# Designing a minibinder against Chironomini lysozyme

The target is lysozyme from Chironomini: MAFLKFFVLTILINCVNSEFYLSNLNATCLRCLCEGLTNCDVTRGCIDEYCGPFYISRIYWADAGKIVFNEDNPNRENAFSDCARDYQCSTRIVTNHMIKYAKDCNNDQVVDCLDYAAIHLNGFINCHIDLETLSYGKDFLDRFRKCKLY

The starting binder: EDEDEEEELEEEYRIYERQYDHLKFRYNLLRLSLEDSTSEDREEKLKEMIEVMKQMKEVLKYMKELKEALKQ

Backbone model:
Amino acid sequence: MAFLKFFVLTILINCVNSEFYLSNLNATCLRCLCEGLTNCDVTRGCIDEYCGPFYISRIYWADAGKIVFNEDNPNRENAFSDCARDYQCSTRIVTNHMIKYAKDCNNDQVVDCLDYAAIHLNGFINCHIDLETLSYGKDFLDRFRKCKLY
Amino acid sequence: EDEDEEEELEEEYRIYERQYDHLKFRYNLLRLSLEDSTSEDREEKLKEMIEVMKQMKEVLKYMKELKEALKQ
């Protein structure tokens, strides 16, 4: 009986390893993602309601859990844009989005930084669409591939 | 029963709202690339923008129908 309980606990611990899908969403991957999107330009502000180095919308932000600066209020009018325009704060928005939507977009049995890029650029429903086939995807990949993921 | 149906309509609206936002995101990336570029890829980008606009119009039309259904 004791051995069976031990095996059940071990199985439950391994089932909590959903973080495995996010092990490749590290600081380097996040940097390369914003390099491909905007050259990580933290000075552009908001263009057409898309803010910061990751080009985050209010809808994306709300869906990701309305992440804000410490002691800020998500109901404050500029709470979204302040966080999205700040590199550190915006990586929290992107990370929470990926926690919600990460999957193996190209069916190669690995969730990696290219999968996160596809989710961000194409959305999780259409993340299987090869970025090479899209003109904005080609532009992104040109900068993204020059970024050192290691 | 009526609460379950309203909740399902609200969730469906949110799904399409995120899809619309994503299409607008793609449109804006293409437009910004086009404004800064004199590249030979200009025609391809314009074709993509037209297709994205078509999809945006279809999604927006359905979102308006969902919003009307939510008003009763």

Every structure and binding outcome here comes from computation, and none from measurement.

## The middle of helix 1

Q: Binder L29 lies against target Y55 and Y136. What does L29M do?

A: Predicted affinity barely changes, and the parent sequence stays. Methionine reaches both tyrosines, so either hydrophobic side chain seems to serve.

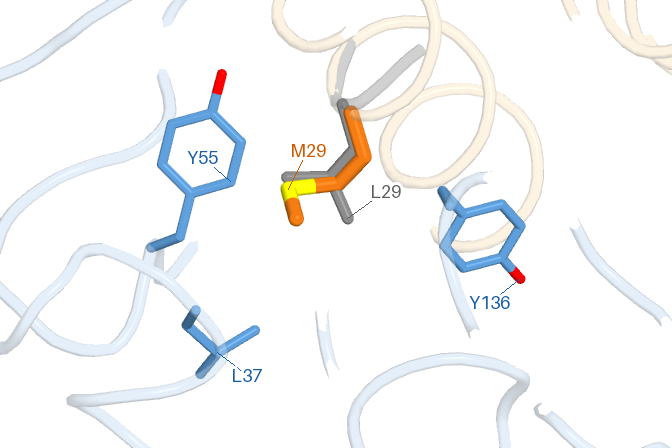
L29M, with the old side chain gray, the new one orange, and target L37, Y55 and Y136 blue. These views use one predicted model apiece and draw its polar contacts as dashes; the discussion ignores those that don't recur across predictions.

Q: Binder N28 rests on target D48. How does N28F fare?

A: The modelled interface is about as good, so N28 remains. The ring adds contacts with target I47, Y50 and Y55, but binder D21 loses its hydrogen bonds to Y50, perhaps cancelling the gain.

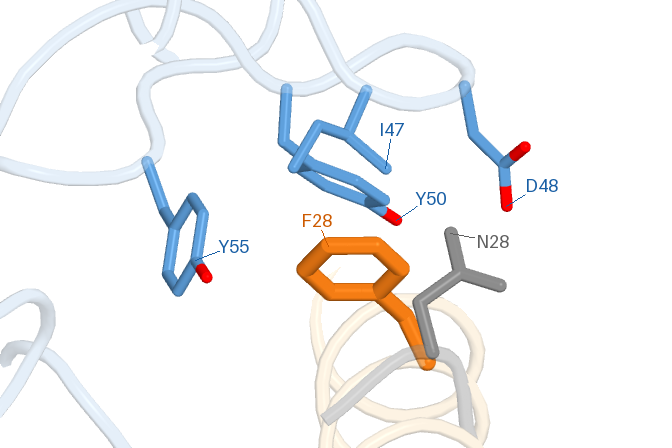
N28F with target I47, D48, Y50 and Y55.

Q: Binder R26 lies along target Y136 and hydrogen-bonds to it. What follows from R26Q?

A: Predicted affinity increases, and this design becomes the parent sequence. Glutamine keeps both interactions and adds hydrogen bonds to target N122 and the L121 backbone. The shorter amide probably places its polar atoms better.

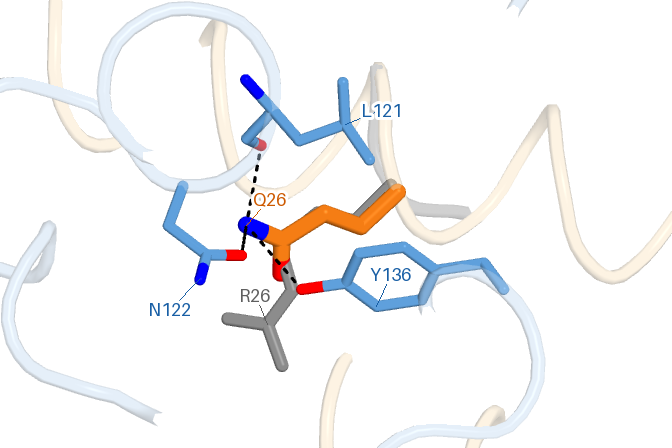
R26Q with target L121, N122 and Y136.

Q: Binder Q19 grazes target I125 and N126, while F25 sits against target Y50, Y55 and L121. What about Q19N/F25E?

A: The modelled interface deteriorates sharply, and both substitutions are dropped. N19 finds no lasting partner, E25 loses L121, and binder L29 leaves target Y136. A carboxylate among hydrophobic side chains is a likely cost, though neither substitution is tested alone.

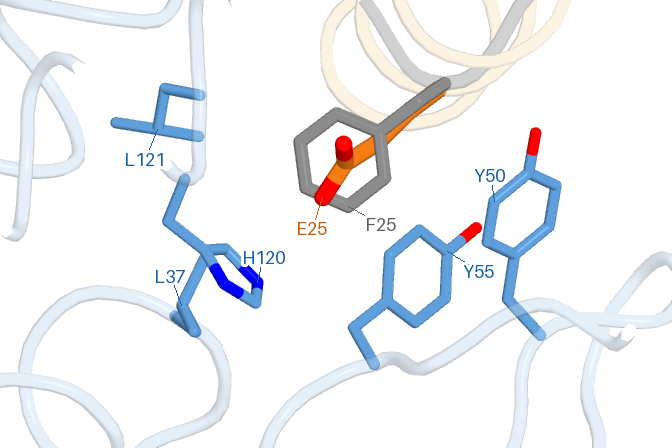
F25E with target L37, Y50, Y55, H120 and L121.

## Helix 2 and the target surface from D48 to D139

Q: On helix 2, binder K45 touches target S135 and forms a salt bridge with D139. What happens with K45Y?

A: By the model, this design is less likely to bind, so lysine stays. Tyrosine still meets S135 and hydrogen-bonds to D139, but a neutral hydroxyl is probably a poor replacement for the positive charge.

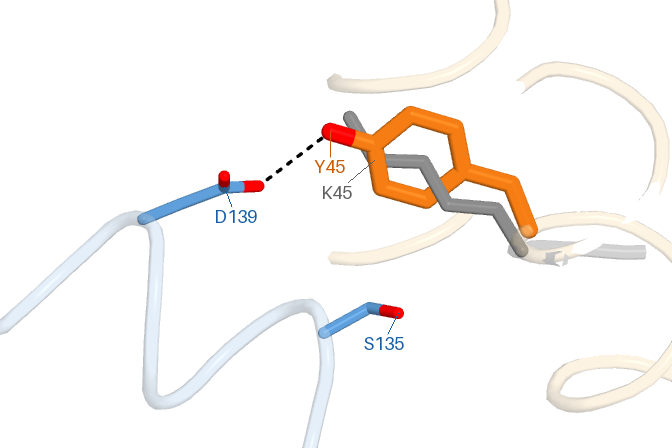
K45Y with target S135 and D139.

Q: Binder Q26 hydrogen-bonds to target L121, N122 and Y136, and N28 touches target D48. Where does Q26L/N28K lead?

A: Predicted affinity decreases greatly, and the pair is discarded. K28 touches target D48 and Y50 and bonds to the D48 backbone. L26 still rests on Y136, but its side chain cannot hydrogen-bond. That loss may explain the result, although K28 could share the blame.

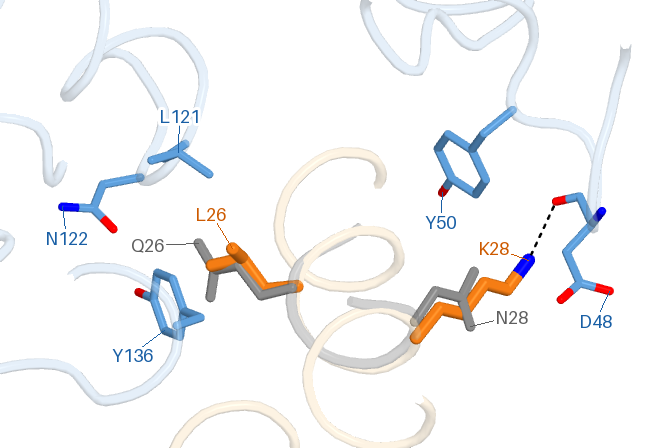
Q26L/N28K with target D48, Y50, L121, N122 and Y136.

Q: Binder R31, on helix 1, makes a salt bridge with target D48. What is the effect of R31M?

A: Predicted affinity holds about level, and the parent sequence stands. Methionine has no stable target contact, while binder N28 gains a hydrogen bond to D48. The bridge may be worth little, or the neighbour may compensate.

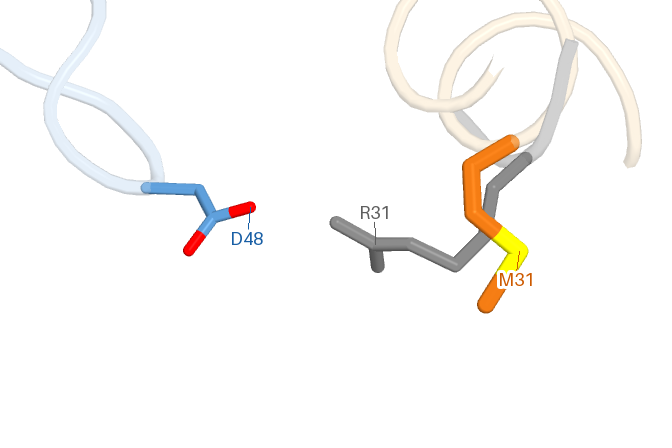
R31M with target D48.

Q: Back at binder K45, beside target S135 and paired with D139, what does K45L do?

A: The modelled interface deteriorates badly, so K45 is kept. Leucine only brushes S135 and offers D139 nothing, again suggesting that the charge matters. On helix 1, binder D21 also loses its hydrogen bonds to target Y50.

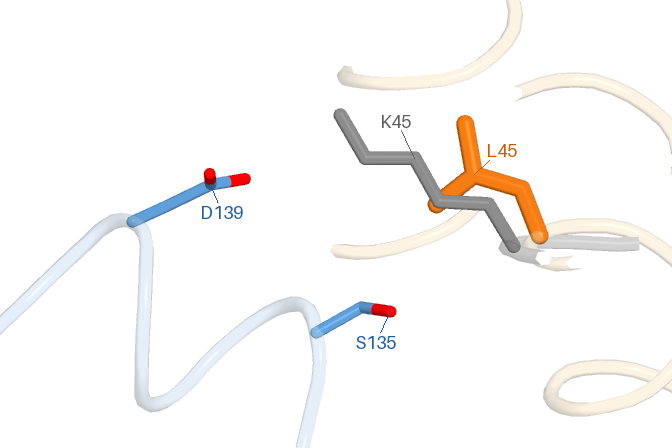
K45L with target S135 and D139.

Q: In the current parent sequence, K24 only skims target E49 and Y50, and E44 on helix 2 forms a salt bridge with target K138. How does K24R/E44K turn out?

A: The design is more likely to bind, by the model, and both substitutions carry forward. R24 forms a salt bridge with E49, lies against Y50 and hydrogen-bonds to the target's D48 backbone. K44 now sits near K138, positive beside positive. Arginine's grip on the acidic loop plausibly outweighs that repulsion, but the two effects are not separated.

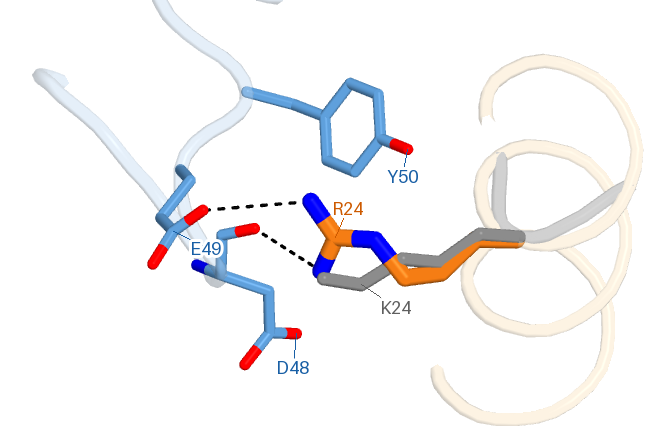
K24R with target D48, E49 and Y50.

Q: Binder Q26 now hydrogen-bonds to target Y136 and the L121 backbone, while S33 has only a glancing contact with target D139. What comes of Q26H/S33H?

A: There is a large decrease in predicted affinity, and neither substitution is kept. Both histidines make the same contacts as their predecessors. Binder L30 slips off target S135, but the contacts do not explain so large a fall.

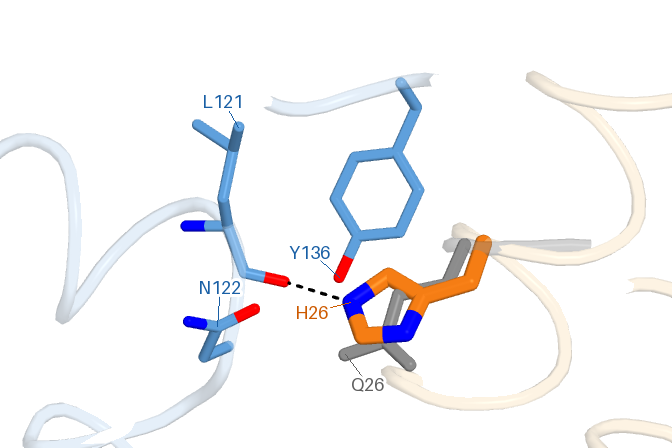
Q26H with target L121, N122 and Y136.

## Along the binding face of both helices

Q: Binder D21 touches target I59 and hydrogen-bonds to Y50 and S57, while L32 lies against target I47 and Y55. What does D21A/L32M do?

A: By the model, the design is much less likely to bind, and it is set aside. A21 keeps I59 and a backbone hydrogen bond to Y50, but loses the side-chain bonds. M32 keeps Y55 and loses I47. Either loss could contribute.

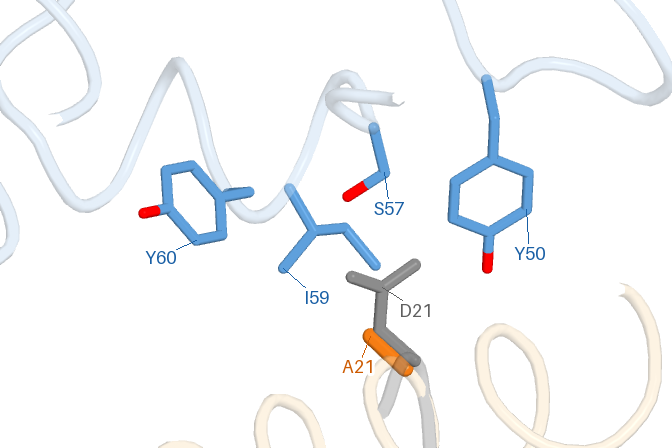
D21A with target Y50, S57, I59 and Y60.

Q: Binder E17 leans on target I59. What happens with E17W?

A: Predicted affinity decreases, so glutamate remains. Tryptophan meets I59 without gaining another partner, and binder R18 ends up near the similarly charged target K100. The bulky ring may disturb how the helix sits.

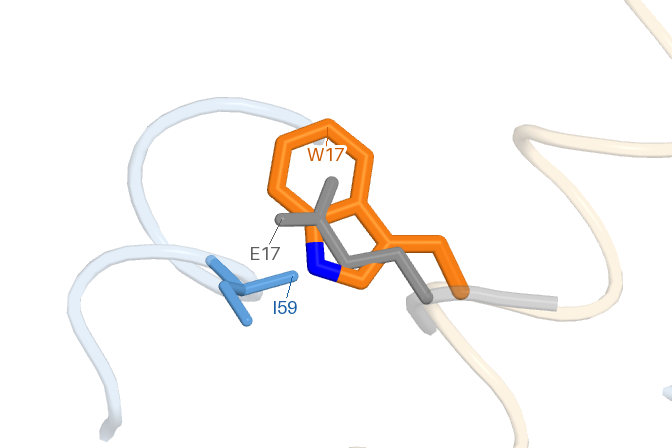
E17W with target I59.

Q: How does K45V fare, where the binder's lysine meets target S135 and D139?

A: The modelled interface deteriorates, and lysine is retained. Valine hardly reaches S135 and cannot pair with D139. Aromatic and aliphatic replacements alike fall short here, which points to the salt bridge as the feature that counts.

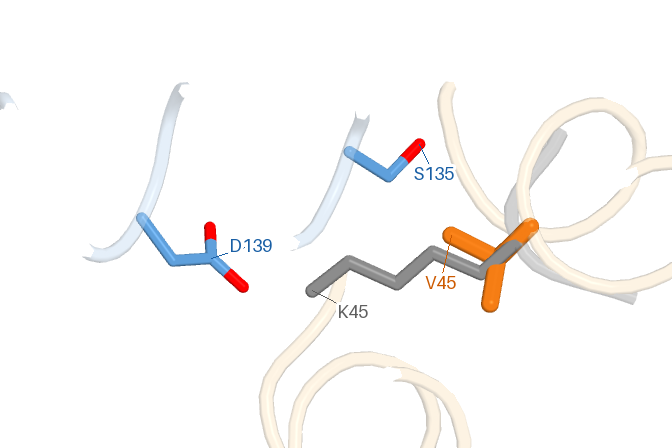
K45V with target S135 and D139.

Q: Binder D21 bonds to target Y50 and S57, and L32 contacts target I47 and Y55. What about D21E/L32F?

A: This design is less likely to bind, by the model, and the parent sequence stays. E21 touches target I59 but loses every hydrogen bond to Y50 and S57, while F32 trades Y55 for target D48. Aspartate's length may matter as well as its charge, though F32 clouds the comparison.

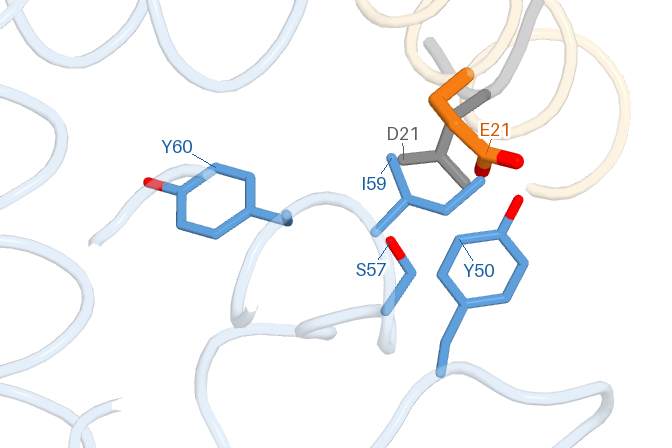
D21E with target Y50, S57, I59 and Y60.

Q: Binder I15 has no regular partner on the target, and L32 touches target I47 and Y55. What does I15Y/L32M bring?

A: Predicted affinity is essentially unchanged, and the pair is not adopted. Y15 reaches target I125, and M32 again loses I47. Unless tyrosine masks a cost, methionine is tolerated, which suggests that D21A drives the fall seen with D21A/L32M.

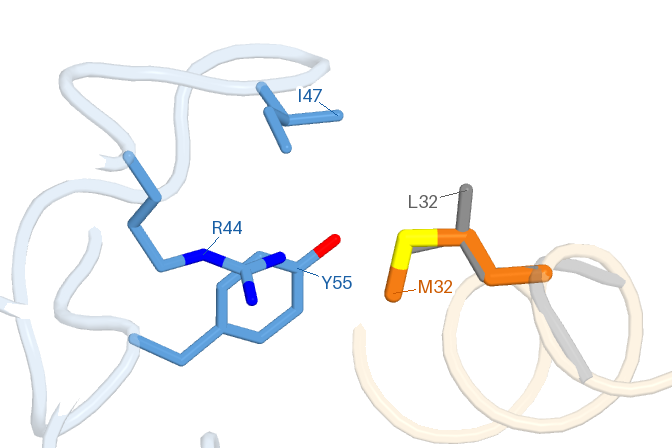
L32M with target R44, I47 and Y55.

Q: In the current parent sequence, H22 touches only target G123. What is the result of H22Q?

A: The modelled interface improves, and Q22 joins the parent sequence. Glutamine contacts target N122 and G123 and hydrogen-bonds to the backbone of H120 and L121. Its flexible amide probably reaches backbone groups at this helix end more readily than the rigid ring does.

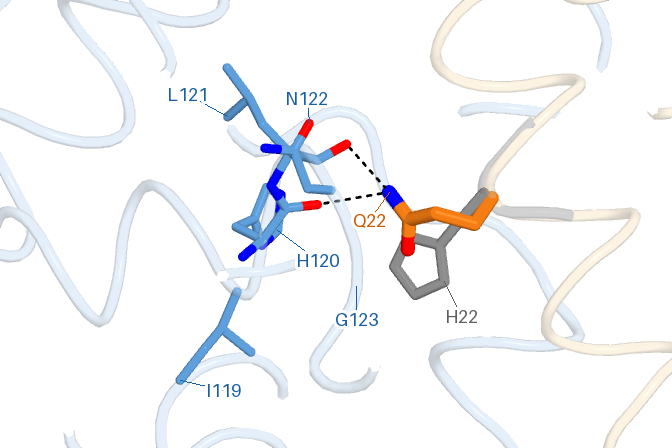
H22Q with target I119, H120, L121, N122 and G123.

Q: Binder R31 still pairs with target D48. What does R31F do?

A: The design is about as likely to bind, by the model, so arginine stays. Phenylalanine makes no lasting target contact, while binder R24 and N28 form new bonds to D48. As with methionine, neighbours seem able to cover the loss.

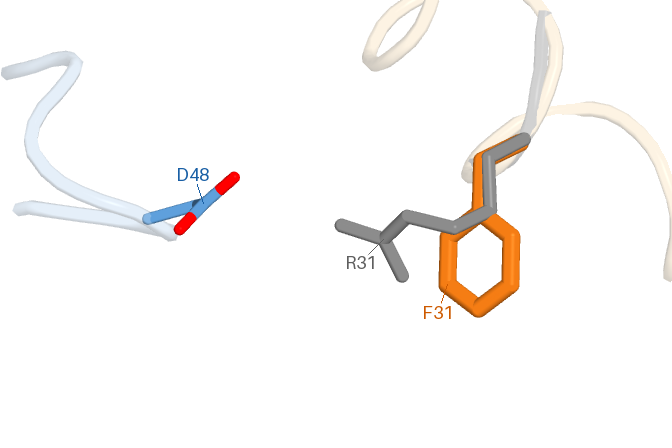
R31F with target D48.

## The whole interface

The best design carries H22Q/K24R/R26Q/E44K. Its predicted affinity increases greatly over the start, and its interface is modelled with confidence.

Its sequence: EDEDEEEELEEEYRIYERQYDQLRFQYNLLRLSLEDSTSEDREKKLKEMIEVMKQMKEVLKYMKELKEALKQ

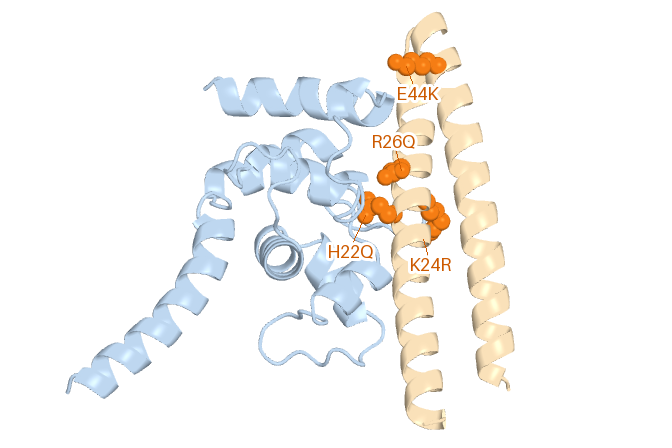
The final complex, with the target pale blue, the binder pale orange and the side chains that differ from the start as orange spheres.

The predictions favor a hydrophobic strip on helix 1, with binder F25, L29 and L32 covering target I47, Y50, Y55, L121 and Y136. Methionine appears acceptable at 29 and perhaps at 32, whereas an acid at 25 looks risky.

Around that strip, they favor well-fitted polar side chains. Glutamines at binder positions 22 and 26 bond to the target backbone at H120 and L121, and Q26 also bonds to Y136. Aspartate at 21 holds target Y50 and S57, arginine at 24 engages the loop from D48 to Y50, and lysine at 45 pairs with D139. The evidence for 21 and 24 comes only from paired substitutions, and K44 has no demonstrated benefit of its own.

The predictions argue against uncharged replacements for binder K45, tryptophan at 17 and, more tentatively, leucine or histidine at 26. Phenylalanine at 28 brings no net gain, and the salt bridge from 31 appears dispensable. In these models, extra hydrophobic bulk offers less than polar groups that reach their partners.